User: A tryptophan near the end of the target chain stands out at this site on a VOC family protein from Microbacterium. How does the starting 87-residue minibinder meet it?

Target: MTIPVRLGPPEHLGLVVSDIEAALGRFRALGHRFAPVTEPLARIRRPGGAVEETPLRYATSGGELPYVKLIQEVPESFWQQDRPGVPWHHVTYWAYDLDEATARLVADGFAVEADGLEPDDRVRYRFLRTPEGARIELGLRVNRDAFEAWAGEAI

Starting binder: GLSRKEGIKIFLRQQVEGGENGSEEEKKAKEAVDELIKIIDDDDDDDDEFDVNQPEFEEAYQKAQKIIRAFQIDVVKQRREREEEER

Advisor: Target Trp150 is surrounded by the binder's Ile8 and Phe11 from helix 1, Val52 from a loop, and Phe57 and Tyr61 from helix 3. That helix continues past target Glu39 toward Arg43 and the loop from Pro119 to Asp121. All structures and binding outcomes here are computed predictions, not measurements.

User: What does Gly7Met/Phe11Ala/Arg69Lys do?

Advisor: Predicted affinity falls sharply. Binder Phe11 lay against target Ala146, Phe147 and Trp150, Gly7 grazed the same helix, and Arg69, in helix 3, hydrogen-bonded to target Glu39's backbone. Alanine may leave a hollow and methionine may crowd, but there is no reliable pose to check.

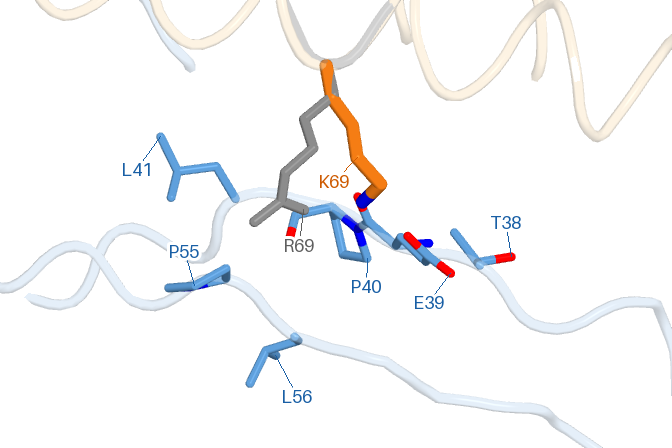
Arg69Lys overlaid on the earlier pose near target Glu39 and Pro55, with the old side chain gray, the new one orange and target residues blue. Here and below, any dashes link polar atoms that lie close in one sampled model; only those that persist from model to model count as bonds in the text.

User: And Leu12Phe/Glu83Pro?

Advisor: Predicted affinity drops steeply, and the binder's placement becomes uncertain. Its Leu12 only brushed target Trp150, while Glu83 sat near the like-charged target Asp121. Removing that charge could help, but proline tends to disrupt helices, and phenylalanine may not fit at position 12.

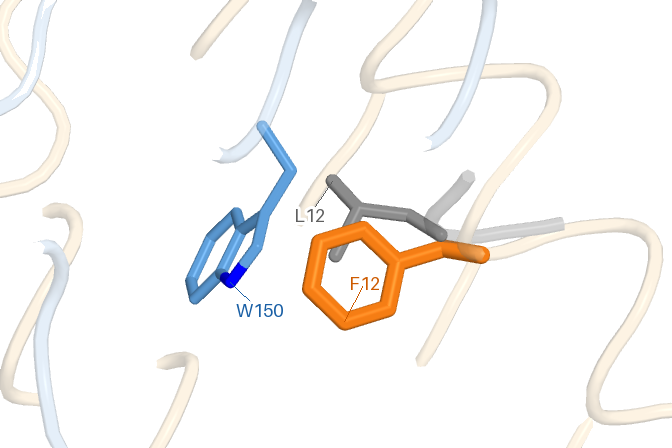
Leu12Phe beside target Trp150.

User: How about Gln14Thr/Asn53Asp?

Advisor: There is a large fall in predicted affinity, with no dependable pose. Binder Gln14, in helix 1, hydrogen-bonded to target Arg124 and Asn143, and the binder loop's Asn53 to target Phe34's backbone. Aspartate lacks asparagine's donor group, which may matter, though neither mutation is isolated.

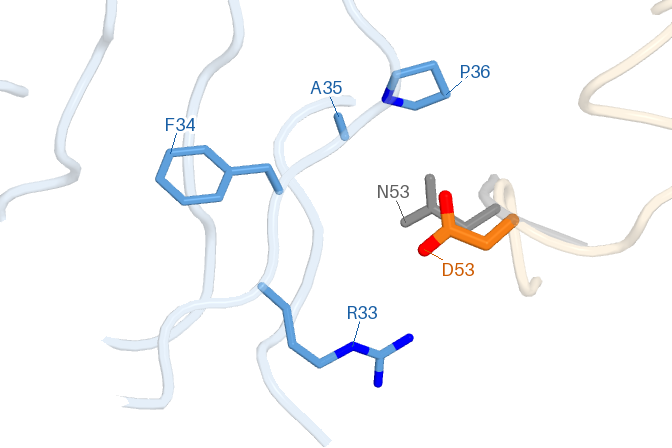
Asn53Asp overlaid on the earlier pose near target Arg33 and Phe34.

User: What happens with Arg4Tyr/Gly7Thr/Val52Ile?

Advisor: Predicted affinity falls far below the start. In binder helix 1, Arg4 hydrogen-bonded to target Ala149's backbone, while the loop's Val52 nestled against target Ala35, Pro36 and Trp150. A lost bond or added bulk could be responsible, but the new arrangement is too uncertain to say.

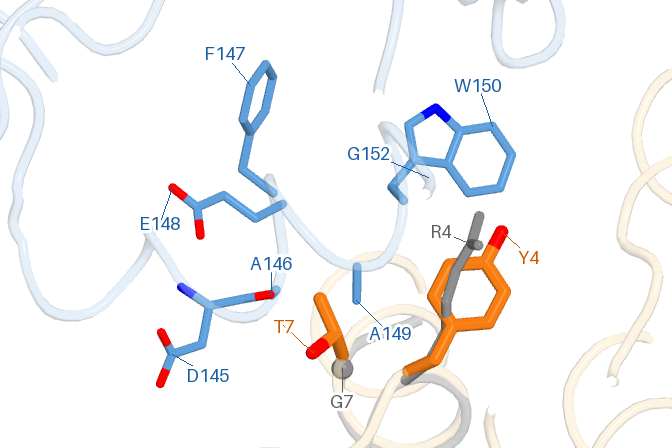
Arg4Tyr/Gly7Thr overlaid on the earlier pose near target Ala146, Ala149 and Gly152.

User: And Arg80His alone?

Advisor: Predicted affinity is essentially unchanged, so the mutation is not kept. Binder Arg80, late in helix 3, formed a salt bridge with target Glu53, whereas histidine only skims target Arg43 and Glu53. The bridge therefore seems to contribute little overall.

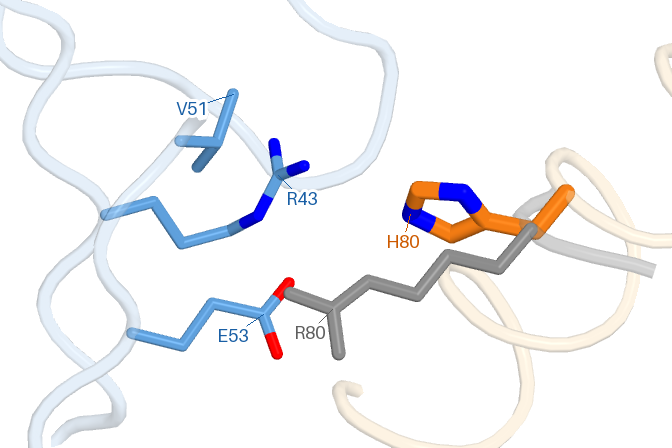
Arg80His near target Arg43 and Glu53.

User: What about Ile8Trp/Phe11Ile/Gln65Val?

Advisor: Predicted affinity falls heavily, leaving no trustworthy pose. Binder Ile8 and Phe11 both touched target Trp150, and Gln65, in helix 3, lightly met target Thr38 and Glu39. The replacements are all hydrophobic, so shape may matter here as well as greasiness.

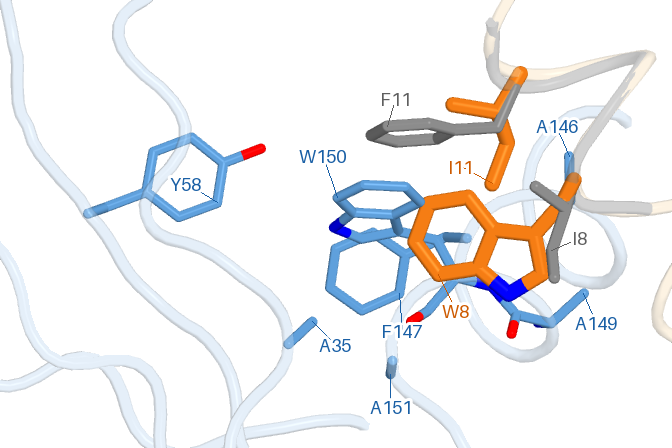
Ile8Trp/Phe11Ile overlaid on the earlier pose near target Ala146, Ala149 and Trp150.

User: How does Val52Trp fare?

Advisor: This single mutation brings a large fall in predicted affinity. The binder's valine fitted against target Ala35, Pro36 and Trp150, and with tryptophan the complex is no longer confidently modelled. The indole ring is probably too big for that space.

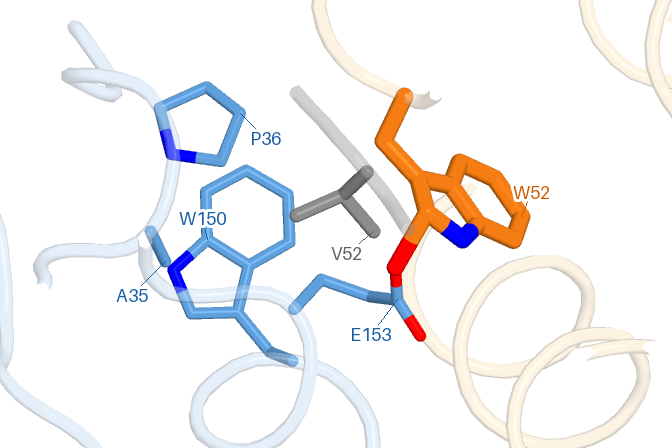
Val52Trp near target Ala35, Pro36 and Trp150.

User: And Gly7Gln/Val52Ile?

Advisor: Again predicted affinity falls sharply, without a credible pose. Binder Gly7 lay close to target Asp145, Ala146 and Ala149, where a side chain may not fit, and isoleucine adds bulk beside target Trp150. Both designs containing Val52Ile also replace Gly7, so either change could be the cause.

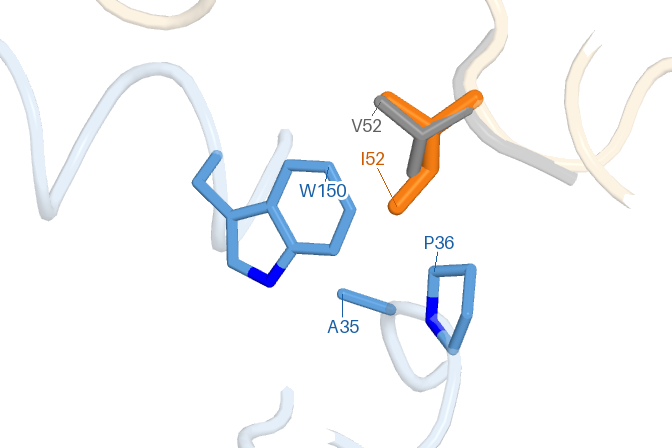
Val52Ile overlaid on the earlier pose near target Ala35, Pro36 and Trp150.

User: What does Gln14Ser do?

Advisor: Predicted affinity rises greatly, making this the best design so far. The glutamine's hydrogen bonds to target Arg124 and Asn143 disappear, and serine makes no lasting target contact. Elsewhere, binder Gln65 settles against target Thr38, while binder Phe11 loses target Phe147. The contacts do not readily explain the gain, though a shorter side chain may let the binder seat better. Gln14Ser is carried forward.

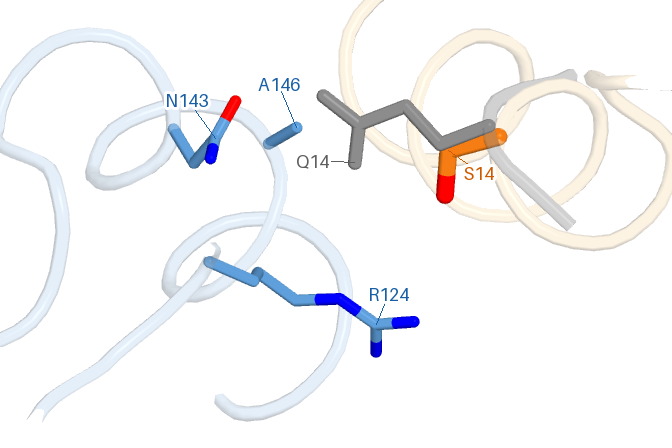
Gln14Ser near target Arg124, Asn143 and Ala146.

User: What about Arg69Lys on that background?

Advisor: Predicted affinity falls, so arginine stays. Binder Arg69 hydrogen-bonded to the backbones of target Glu39 and Leu56 and rested against Glu39 and Pro55. Lysine instead forms a salt bridge with Glu39. Since the charge is unchanged, arginine's broad, hydrogen-donating guanidinium group is probably what suits this spot.

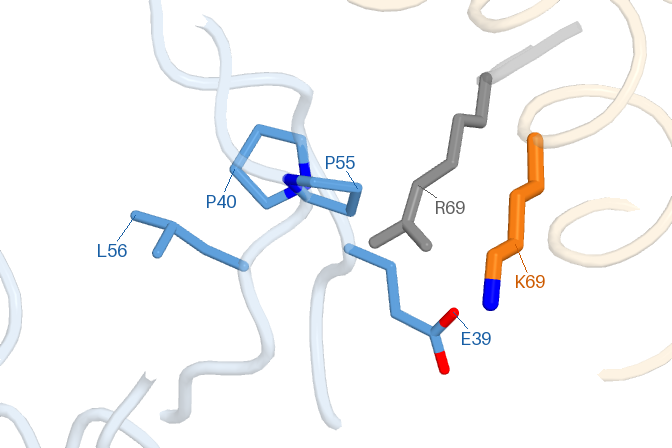
Arg69Lys near target Glu39, Pro55 and Leu56.

User: And Ile10Val/Phe11Trp/Arg69Glu?

Advisor: The fall in predicted affinity is large, and the pose is unresolved. Binder Ile10 touched target Ala146, and binder Phe11 touched Ala146 and Trp150. Resizing them may spoil that fit, while glutamate cannot donate arginine's hydrogen bonds and may repel target Glu39.

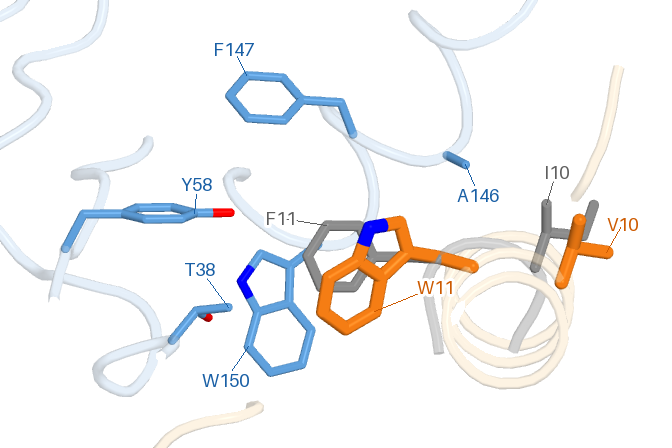
Ile10Val/Phe11Trp overlaid on the earlier pose near target Ala146 and Trp150.

User: How does Asn21Asp/Arg79Asn fare?

Advisor: Predicted affinity rises, and both mutations join Gln14Ser in the best design so far. In binder helix 3, Arg79 had a salt bridge with target Asp121 and a hydrogen bond to Asp120's backbone. Asparagine bonds to target Pro119's backbone instead, and binder Phe11 regains target Phe147. A short amide may suit this target loop, but binder loop position 21 could also contribute, despite having no stable target contact before or after.

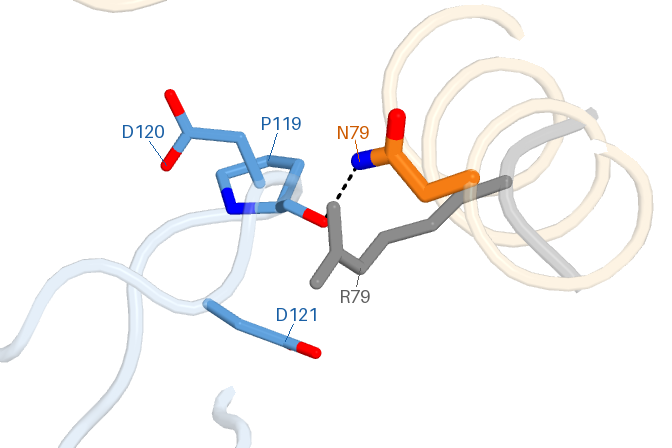
Arg79Asn near target Pro119, Asp120 and Asp121.

User: What happens with Asp48Asn/Gln72Arg?

Advisor: Predicted affinity falls, and neither is kept. Binder loop position 48 has no persistent target contact either way. In helix 3, Gln72 leaned on target Pro119, whereas arginine only grazes target Pro40 and Leu41. Binder Arg69 also loses its hydrogen bonds to target Glu39 and Leu56, perhaps disturbed by a second arginine one turn away.

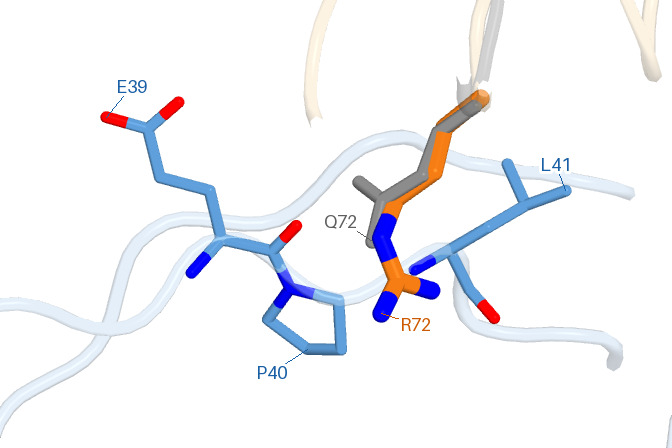
Gln72Arg near target Pro40 and Leu41, with the old binder overlaid on the new pose.

User: And Arg4Gln/Ile8Leu/Val76Ile?

Advisor: Predicted affinity plunges, and no convincing pose emerges. Binder Arg4 hydrogen-bonded to target Ala149's backbone, though near the like-charged target Arg33. Binder Ile8 met target Ala149 and Trp150, and Val76, in helix 3, met target Arg43 and Pro119. Modest changes of shape may add up, but their shares cannot be separated.

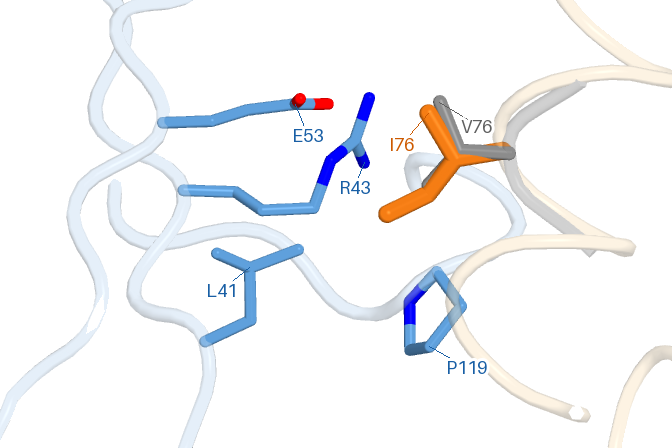
Val76Ile near target Arg43 and Pro119.

User: What about Gly1His/Glu56Lys/Tyr61Lys?

Advisor: Predicted affinity falls a long way, with the placement in doubt. Binder Gly1 and Glu56 had no consistent target contacts, but Tyr61 lay against target Pro36 and Trp150 and hydrogen-bonded to Thr38. Losing that ring and hydroxyl is the likeliest cause, though it is not tested alone.

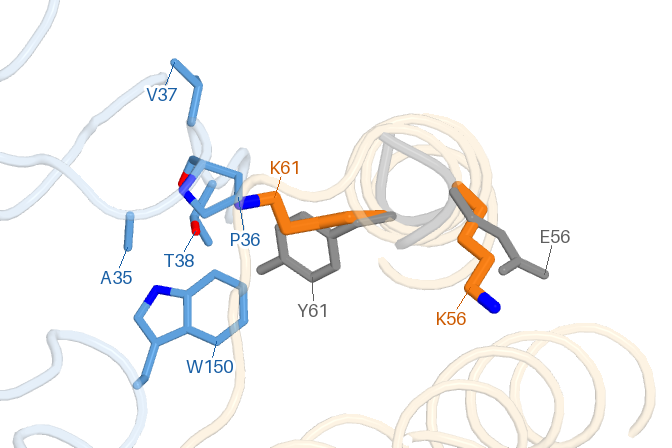
Glu56Lys/Tyr61Lys overlaid on the earlier pose near target Pro36, Thr38 and Trp150.

User: And Val75Ala/Arg80Lys/Arg87Gln?

Advisor: Predicted affinity rises, and all three are kept. In binder helix 3, Val75 pressed on target Pro119, which alanine scarcely reaches. Lys80 gives up the salt bridge to target Glu53 and remains near the like-charged target Arg43. Binder position 87, at the chain's end, has no regular target contact in either form. Binder Asn79 gains contact with target Asp120, while binder Gln72 loses target Pro119. These contacts do not clearly account for the improvement.

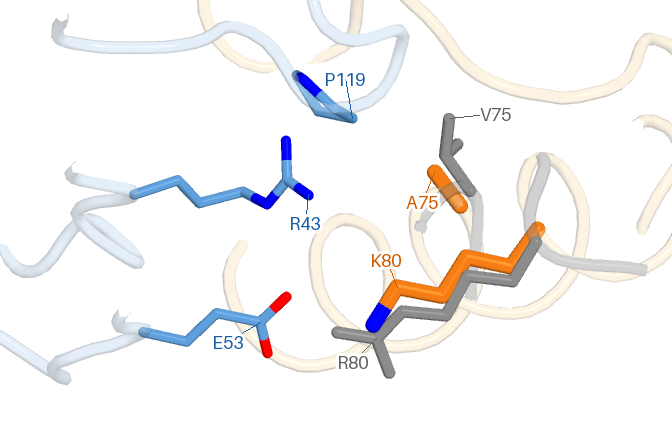
Val75Ala/Arg80Lys near target Arg43, Glu53 and Pro119.

User: Which design is best overall?

Advisor: The one carrying Gln14Ser/Asn21Asp/Val75Ala/Arg79Asn/Arg80Lys/Arg87Gln. Its predicted affinity is far above the start, and its interface is confidently modelled.

Final binder: GLSRKEGIKIFLRSQVEGGEDGSEEEKKAKEAVDELIKIIDDDDDDDDEFDVNQPEFEEAYQKAQKIIRAFQIDAVKQNKEREEEEQ

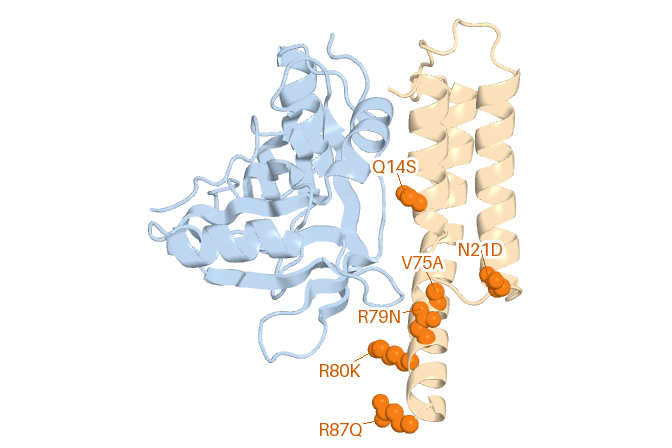
The final complex, with the target pale blue, the binder pale orange and side chains that differ from the start as orange spheres.

User: What does this target want from a binder?

Advisor: The predictions favor a closely fitted hydrophobic cluster around target Trp150: binder Ile8, a compact Val52, and aromatic rings at 11, 57 and 61. Around it, they favor polar side chains that reach the target's backbone, with binder Arg4 bonding to Ala149, Asn53 to Phe34, and Arg69 to Glu39 and Leu56. Single mutations support Val52 and Arg69, while the rest is inferred from contacts and combined changes.

At the edges, the predictions favor shorter binder side chains: clearly serine at 14 and, less certainly, alanine at 75 and asparagine at 79. Salt bridges from binder positions 79 and 80 appear dispensable. They disfavor tryptophan at 52, lysine at 69, and combinations that enlarge Gly7 or reshape the cluster around target Trp150.